Biochemist: The target is an RNA-binding S4 domain-containing protein from a bacterium, and the sequence may be just one domain of it.
Target sequence: MRLDVWLSKVCLVRSRSQAKAGCHSGKILLGDAPVKESHELRPGEELTLIFPQRELRLRVLDIPAGNVARRDAPSYYALLGERTLPREF
Starting binder: SYNMRRVRELIEEAIRLAREFKRQGGRSFFLALRIYQLIDRAAEELGIEDEDDRAEFADRAFDYAMDPDPHPGFIEWAREKFAQ

The predicted pose of the binder on its target:
Amino acid sequence: MRLDVWLSKVCLVRSRSQAKAGCHSGKILLGDAPVKESHELRPGEELTLIFPQRELRLRVLDIPAGNVARRDAPSYYALLGERTLPREF
Amino acid sequence: SYNMRRVRELIEEAIRLAREFKRQGGRSFFLALRIYQLIDRAAEELGIEDEDDRAEFADRAFDYAMDPDPHPGFIEWAREKFAQ
Repeated sequence: MRLDVWLSKVCLVRSRSQAKAGCHSGKILLGDAPVKESHELRPGEELTLIFPQRELRLRVLDIPAGNVARRDAPSYYALLGERTLPREF
Repeated sequence: SYNMRRVRELIEEAIRLAREFKRQGGRSFFLALRIYQLIDRAAEELGIEDEDDRAEFADRAFDYAMDPDPHPGFIEWAREKFAQ
């Protein structure tokens, strides 16, 4: 499954456009390297999501076969760390 | 029928934003998001509803907007595939 689709299905971004923008601006990392939004995501891969006020580190646990209910979305990844980032002026 | 004039206008604006995005070092999430929003509007003008077609259009449009020496093949491809 494409990275941008997975992020949207498991409710880590609000849209595929947000995922694509994150990838192309260096805010989404696979391990410690930038990744394309078209990357075929596999279980066991680790992601860092750097959004304006928030940094998440996670491990992919599973790839959904279809739509994911919002309450079930956290079962698809293990949250390894979360940090709230201060907003600059 | 499809409005290729409007599609071309949206893509030209995306190109202008892509130049600014590159000038800022390719790190502005806001500019990257605006580029994709313009591309999504262009896909809407072409009536593209299929998710795989939307993804392919978005990938090619972004690459075209970011290309320092763009080949006109993107516009011709989009017209041939979606505007006929």

Structural biologist: Structures and binding outcomes here are all computed by a prediction model; none was measured in a laboratory.

Biochemist: The first round is Ala32Ile/Leu33Glu, in the middle of the binder's helix 2. Ala32 rests on the target's Ala21, and Leu33 covers the target's Ser17, Gln18 and Ala21. Does Ala32Ile/Leu33Glu make this binder a better binder?

Structural biologist: No, a much worse one, by prediction. The model finds no placement it trusts, so there are no new contacts to read. A likely reason is that glutamate puts a charge where a greasy side chain had been covering the target, though the bulkier Ile32 may share the blame.

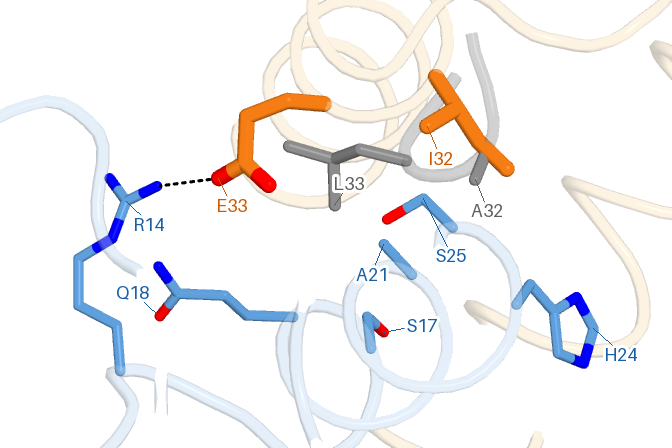
Close-up of Leu33Glu and Ala32Ile, with the old side chains in gray, the new ones in orange and the target's Arg14, Ser17, Gln18, Ala21, His24 and Ser25 in blue. Here and below, any dashes link polar atoms that lie close in one sampled model; some don't hold up in repeat predictions, and the text doesn't count them.

Biochemist: Next is Tyr36Leu/Phe62Tyr. Tyr36, on helix 2, lies against the target's Lys20, Ala21 and His24 and hydrogen-bonds to His24. Phe62, on helix 3, also covers His24. Is this variant an improvement over the best design so far for binding the target?

Structural biologist: No, it's predicted to be a large step backward. Leu36 keeps Lys20 and Ala21 but loses His24. Tyr62 keeps His24 and adds Lys20, and the binder's Glu51 gains a salt bridge with the target's Arg16. Leucine has no polar group to offer this polar patch, which may matter, but the two mutations can't be separated.

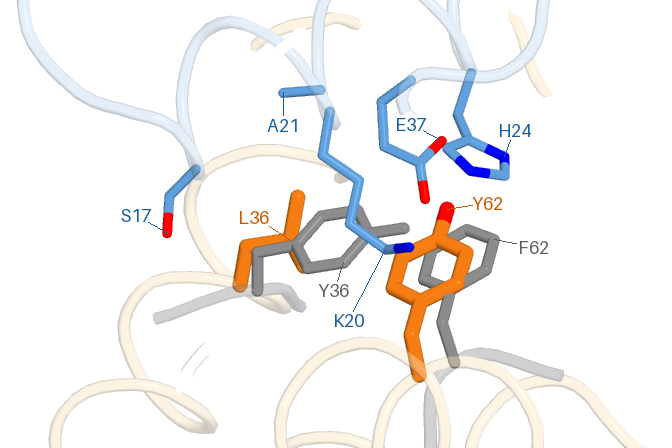
Close-up of Tyr36Leu and Phe62Tyr beside the target's Ser17, Lys20, Ala21, His24 and Glu37.

Biochemist: Then Phe21Pro/Asp40Tyr, again on the starting design. Phe21, on helix 1, sits on the target's Ser25, while Asp40, on helix 2, hydrogen-bonds to the target's Ser17. With this variant, does the binder become less sticky toward the target?

Structural biologist: Yes, far less sticky, the model predicts, and the pose can't be relied on. Proline tends to disrupt helices, and tyrosine swaps a small acid for a bulky ring, so either could be responsible.

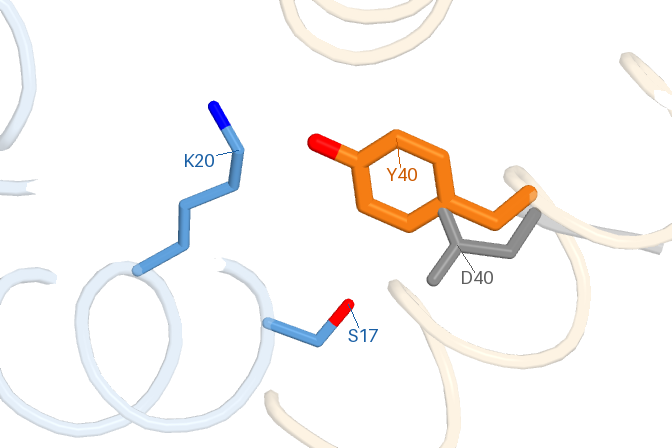
Close-up of Asp40Tyr, laid onto the earlier design's pose, with the target's Ser17 and Lys20.

Biochemist: The next round is Phe29Trp/Glu51Ala/Ala58Asp. Phe29, on helix 2, covers the target's Gln18, Ala21 and Gly22. Glu51 and Ala58, both on helix 3, have no steady contact. Does this trio make a better binder?

Structural biologist: Yes, a better one, by prediction, and all three mutations are carried forward. Trp29 keeps Phe29's contacts, reaches Lys27, Ile28, Ile50 and Phe51, and its side chain hydrogen-bonds to the backbone of Gln18. Asp58 forms a salt bridge with Lys20, while Asp59 loses its own to that lysine. Ala51 touches nothing, and Leu33 lets go of Ala21. Tryptophan's larger ring system plausibly helps, but this round doesn't isolate it.

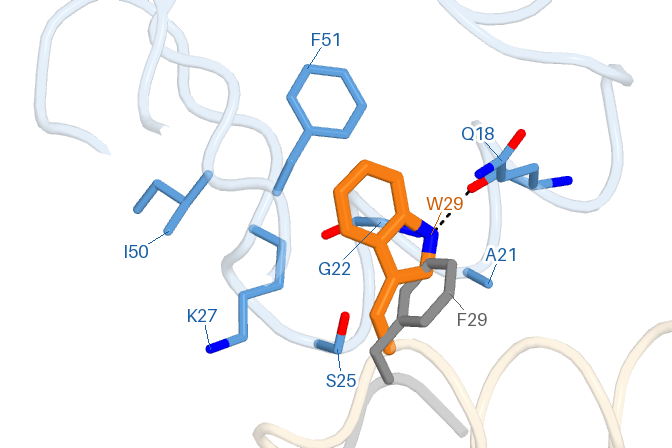
Close-up of Phe29Trp with the target's Gln18, Ala21, Gly22, Ser25, Lys27, Ile50 and Phe51.

Biochemist: On that new best, take Gly26Thr/Ala32Met/Tyr36Leu. Gly26, in the loop before helix 2, only brushes the target's His24 and Ser25. Ala32 and Tyr36 have the contacts already described. Is the variant an improvement?

Structural biologist: No, it's a big step backward in the predictions, with no dependable pose. Larger side chains at 26 and 32 may crowd a close-fitting surface, but Tyr36Leu is in the mix too.

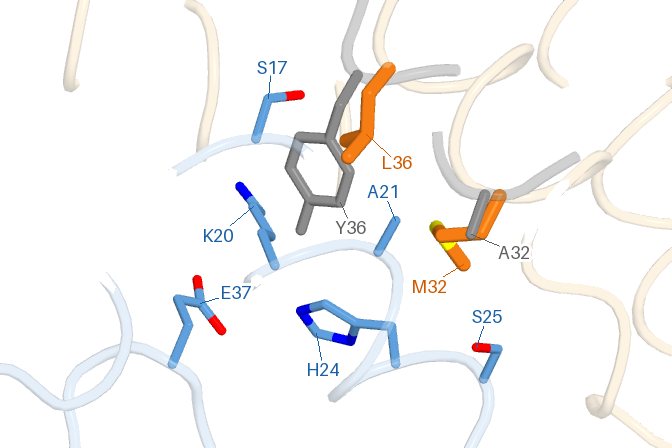
Close-up of Tyr36Leu and Ala32Met with the target's Ser17, Lys20, Ala21, His24, Ser25 and Glu37.

Biochemist: Now Phe21Ala/Phe62Ile. Phe21 still sits on the target's Ser25 and Phe62 on His24. Does the binder become less sticky?

Structural biologist: Yes, much less sticky, as modelled, and its placement is uncertain. Both aromatic rings go at once, so lost aromatic surface is the likely cause, without saying which ring counts more.

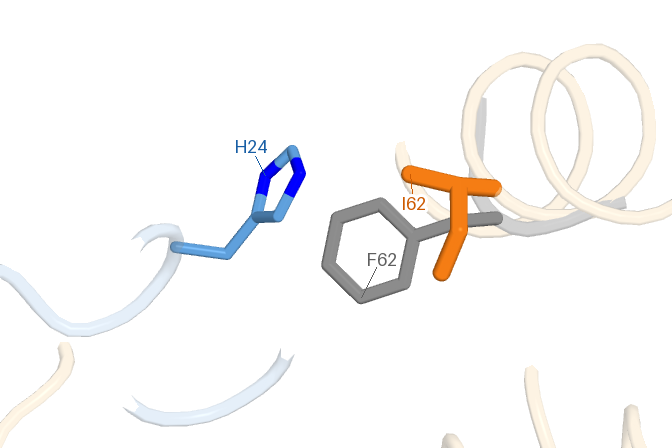
Close-up of Phe62Ile, laid onto the earlier design's pose, with the target's His24.

Biochemist: Gly26Gln/Trp29Gln/Leu33Val comes next. Trp29 has its broad contacts from Gln18 to Phe51, Leu33 covers Ser17 and Gln18, and Gly26 brushes His24 and Ser25. Is this a better binder?

Structural biologist: No, a far worse one, by prediction, and no pose earns confidence. Glutamine can't replace tryptophan's aromatic surface, and valine is smaller than leucine. Either loss could contribute.

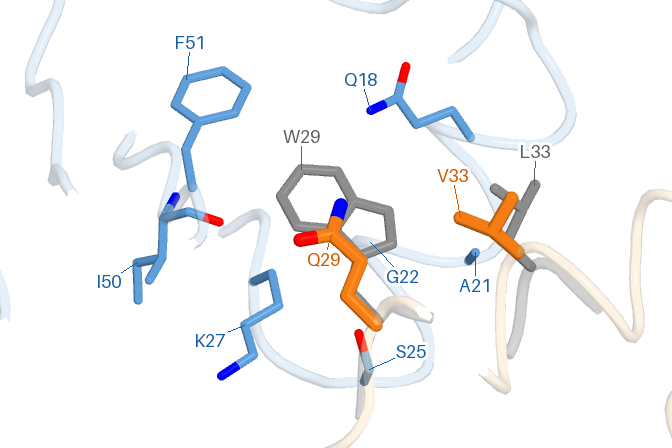
Close-up of Trp29Gln and Leu33Val with the target's Gln18, Ala21, Gly22, Ser25, Lys27, Ile50 and Phe51.

Biochemist: What about Leu33Asp/Asp40Pro? Leu33 covers the target's Ser17 and Gln18, and Asp40 hydrogen-bonds to Ser17. Is it an improvement over the best design so far?

Structural biologist: No, it's computed to be a large step backward, again without a trustworthy pose. An acid replaces a greasy contact at 33, and a proline lands in helix 2. Both are plausible culprits.

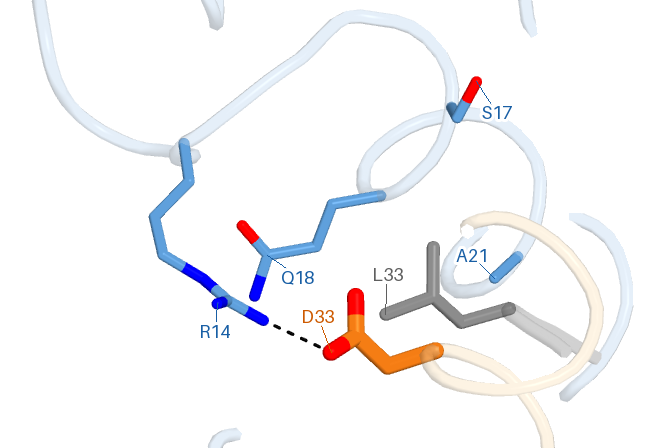
Close-up of Leu33Asp with the target's Arg14, Ser17, Gln18 and Ala21.

Biochemist: Next, Phe21Gln/Gly26Tyr/Trp29Tyr. The old residues are Phe21 on Ser25, Gly26 brushing His24 and Ser25, and Trp29 in its broad patch. Does the binder become less sticky?

Structural biologist: Yes, far less sticky in the predictions, and the pose is unreliable. Tyr29 is aromatic but smaller than tryptophan, Gln21 gives up a ring, and Tyr26 adds bulk. The round can't rank those three.

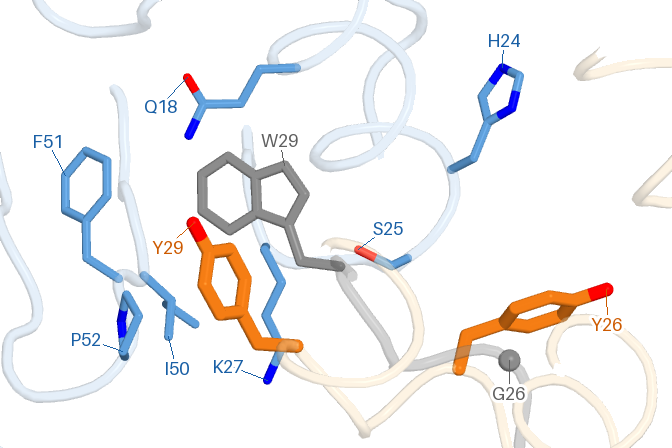
Close-up of Trp29Tyr and Gly26Tyr with the target's Gln18, His24, Ser25, Lys27, Ile50, Phe51 and Pro52.

Biochemist: Arg27Met/Leu33Ile/Phe62Gly follows. Arg27, in the loop before helix 2, makes a backbone hydrogen bond to the target's Lys27, although the two like charges sit close. Leu33 covers Ser17 and Gln18, and Phe62 covers His24. Does this make a better binder?

Structural biologist: No, a much worse one, the model predicts, with no pose to trust. Phe62Gly removes a whole side chain from His24, a likely loss, but the other two changes may count as well.

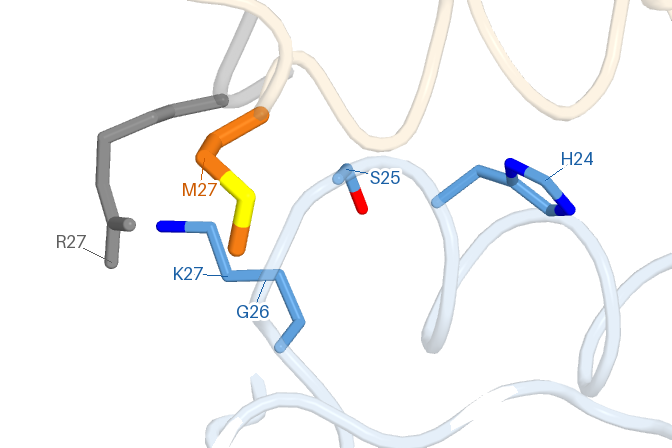
Close-up of Arg27Met, laid onto the earlier design's pose, with the target's His24, Ser25, Gly26 and Lys27.

Biochemist: Now Ala51Glu/Ala55Ser, both on helix 3, where neither alanine has a steady contact. Is this variant an improvement?

Structural biologist: Yes, a predicted improvement, and both mutations join the best design so far. Glu51 forms a salt bridge with the target's Arg16, and Ser55 hydrogen-bonds to Arg2. Acidic and polar groups facing basic residues make a sensible match, though the two share the credit.

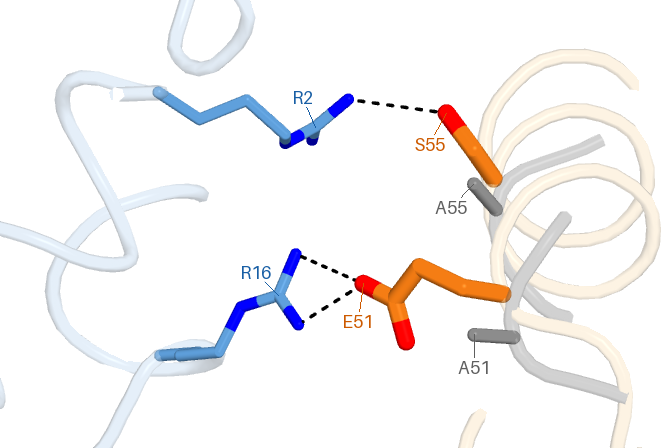
Close-up of Ala51Glu and Ala55Ser with the target's Arg2 and Arg16.

Biochemist: Then Tyr36Asp/Ser55Tyr. Tyr36 touches Lys20, Ala21 and His24, with its hydrogen bond to His24, and Ser55 holds Arg2. Does the binder become less sticky?

Structural biologist: Yes, far less sticky, by prediction, and the model has no firm pose. Aspartate is much smaller than tyrosine and may not fill the same space, while Tyr55 is far bulkier than serine.

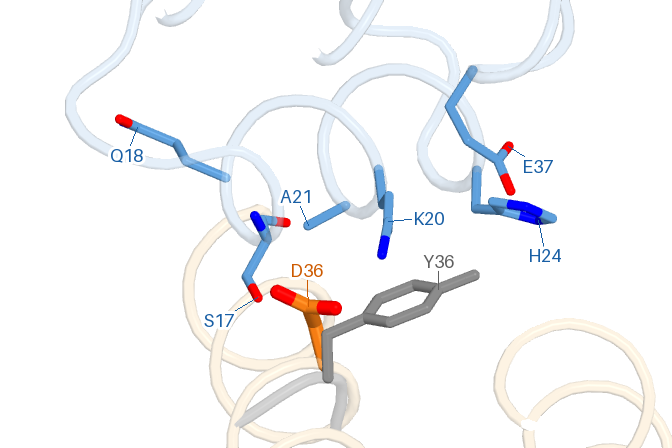
Close-up of Tyr36Asp, laid onto the earlier design's pose, with the target's Ser17, Gln18, Lys20, Ala21, His24 and Glu37.

Biochemist: Phe21Tyr/Arg27Tyr is next. Phe21 sits on Ser25, and Arg27 has its backbone bond to the target's Lys27. Is this a better binder?

Structural biologist: No, a worse one, by prediction, though not among the heaviest losses. Tyr21 contacts His24 and Ser25 and hydrogen-bonds to His24, but Tyr36 loses its own bond there. Tyr27 merely grazes Ser25 and Lys27. Asp59 gains a salt bridge with the target's Lys36, while Arg54 comes near Lys20, like charge to like. With gains and losses so mixed, the contacts don't settle the reason.

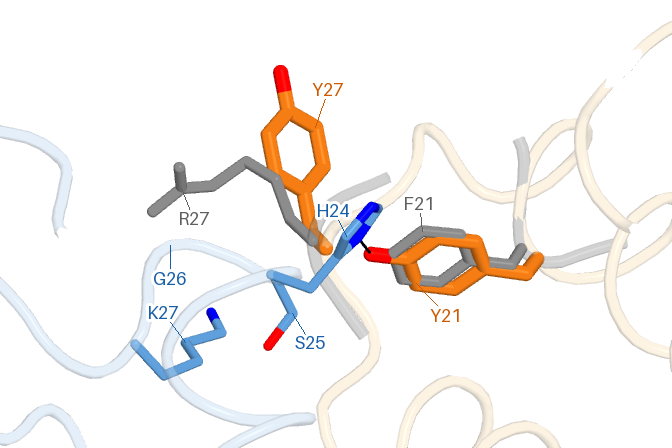
Close-up of Phe21Tyr and Arg27Tyr with the target's His24, Ser25, Gly26 and Lys27.

Biochemist: What of Arg27Asn/Trp29Phe? Arg27 and Trp29 start from the contacts already described. Is it an improvement?

Structural biologist: No, it's a large predicted step backward. Phe29 keeps Gln18, Ala21, Gly22 and Lys27 but loses Ile28, Ile50, Phe51 and the bond to Gln18's backbone. Asn27 just skims Ser25 and Lys27, and Leu33 regains Ala21. The smaller ring, with no hydrogen-bonding group, probably explains part of the drop.

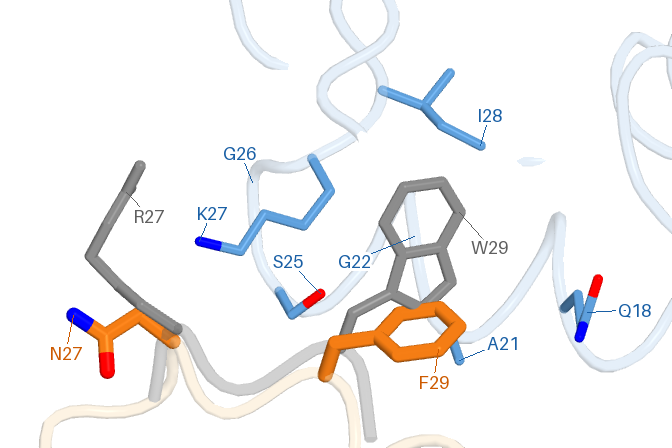
Close-up of Trp29Phe and Arg27Asn with the target's Gln18, Ala21, Gly22, Ser25, Gly26, Lys27 and Ile28.

Biochemist: And Arg27Asn/Trp29His/Asp58Phe? Here Asp58 also gives up its salt bridge with Lys20. Does the binder become less sticky?

Structural biologist: Yes, much less sticky, as computed, and it settles in a different pose. His29 hydrogen-bonds to the backbone of Ser25 and touches Lys27, Phe58 lies against His24, and Asn27 has no steady contact. Histidine's smaller ring probably can't replace tryptophan's wide contact, but three mutations share this result.

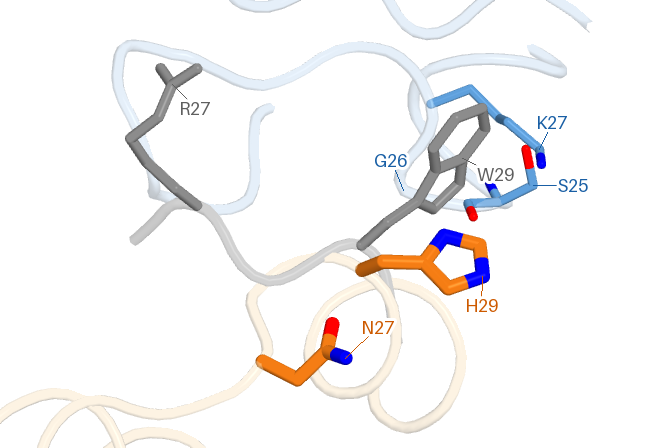
Close-up of Trp29His and Arg27Asn, with the old binder laid onto the new pose and the target's Ser25, Gly26 and Lys27.

Biochemist: Next is Tyr36Asp/Asp58Glu, replacing Tyr36's contacts with Lys20, Ala21 and His24 and Asp58's salt bridge with Lys20. Does it make a better binder?

Structural biologist: No, a far worse one, by prediction, and the pose shifts. Asp36 pairs with the target's Arg14, hydrogen-bonds to Ser15 and Ser17, and touches Gln18. Glu58 meets Ser15 and the backbone of Arg16. Asp40 also pairs with Arg14, and Phe21 reaches His24. Trp29 gains Pro52 but loses Gln18 and Ile28. The new charge pairs perhaps don't repay Trp29's losses.

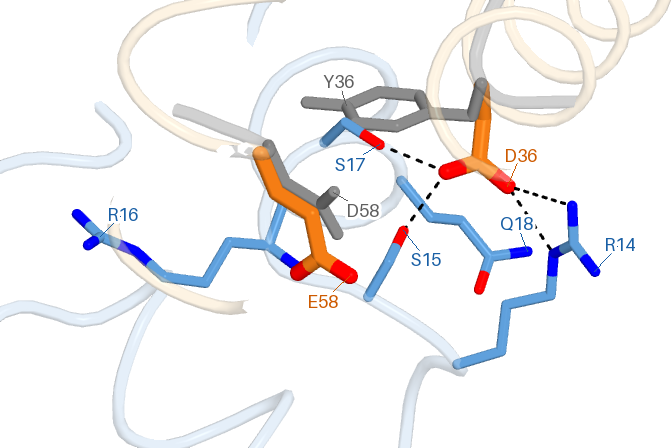
Close-up of Tyr36Asp and Asp58Glu, with the old binder laid onto the new pose and the target's Arg14, Ser15, Arg16, Ser17 and Gln18.

Biochemist: Now Tyr36Gln/Pro72Ala. Tyr36 has its usual contacts, and Pro72, in a loop, has none that are steady. Is the variant an improvement?

Structural biologist: Yes, a predicted improvement, and both mutations are kept. Gln36 touches Ser17 and Lys20, giving up Ala21 and the bond to His24. Leu33 regains Ala21, and Glu51 now pairs with Arg2 as well as Arg16, although Arg54 sits near Lys20 with like charge. An uncharged polar side chain seems to suit this spot, but Ala72 touches nothing and its share is unknown.

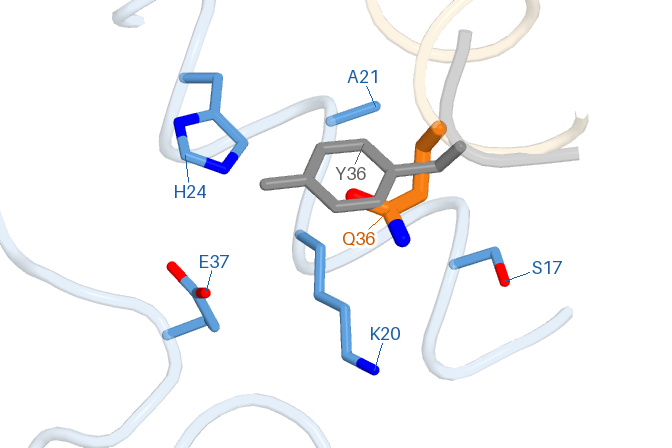
Close-up of Tyr36Gln with the target's Ser17, Lys20, Ala21, His24 and Glu37.

Biochemist: Then Phe21Tyr/Leu33Arg/Asp59Glu. Phe21 sits on Ser25, Leu33 covers Ser17, Gln18 and Ala21, and Asp59 lies near the target's Glu37, like charge to like. Does the binder become less sticky?

Structural biologist: Yes, far less sticky, the model predicts, with no reliable pose. Arginine puts a charge in place of Leu33's greasy contact, the likeliest problem, while Glu59 leaves the acid-to-acid closeness unrelieved.

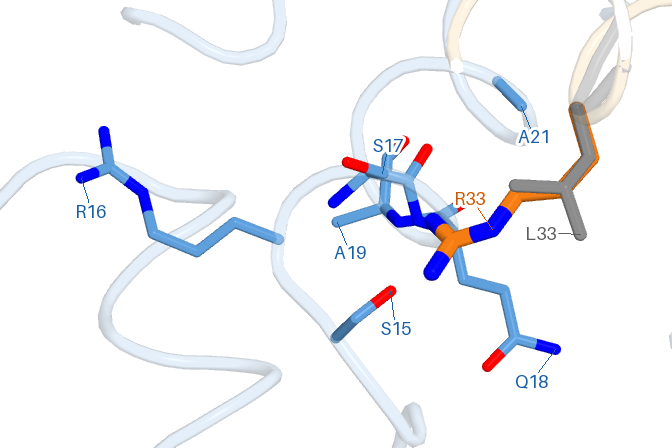
Close-up of Leu33Arg, laid onto the earlier design's pose, with the target's Ser15, Arg16, Ser17, Gln18, Ala19 and Ala21.

Biochemist: Which design stands as the overall best?

Structural biologist: The one with Tyr36Gln/Pro72Ala, predicted to bind far better than the start.
Final binder: SYNMRRVRELIEEAIRLAREFKRQGGRSWFLALRIQQLIDRAAEELGIEDEDDRSEFDDRAFDYAMDPDPHAGFIEWAREKFAQ

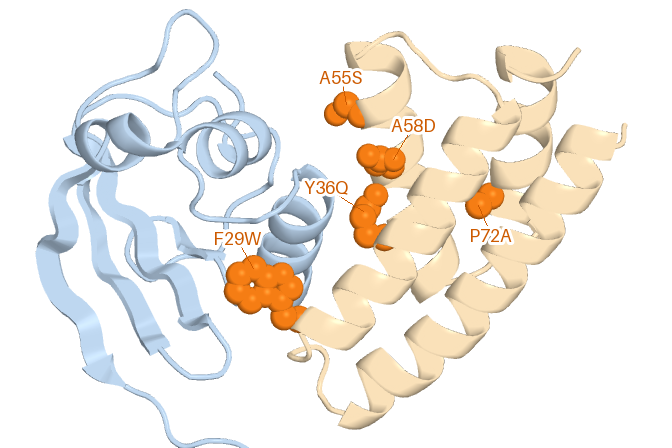
The whole final complex, with the target in pale blue, the binder in pale orange and the side chains that differ from the start as orange spheres.

Biochemist: So what does this target want from a binder?

Structural biologist: The predictions favor a helix 2 with tryptophan at 29, spread from Gln18 to Phe51. Phenylalanine, tyrosine, histidine and glutamine all fall short there, though always alongside other mutations. They favor leucine at 33, where acids, arginine, valine and isoleucine all sit in losing variants, and small Ala32 beside it. At 36, glutamine does better than tyrosine, while leucine and aspartate appear only in losing rounds.

Helix 3 should answer the target's basic residues: Glu51 for Arg2 and Arg16, Ser55 for Arg2, Asp58 for Lys20. Keep Phe21 on Ser25, Phe62 on His24 and Asp40 on Ser17, since every replacement tried there loses, again in company.

Avoid charge at 33, proline at 21 or 40, and bulk at 26 or 32. Leave Arg27 alone too: methionine, tyrosine and asparagine all come with losses, despite its closeness to Lys27. Since nearly every mutation traveled with others, treat these as leanings rather than rules.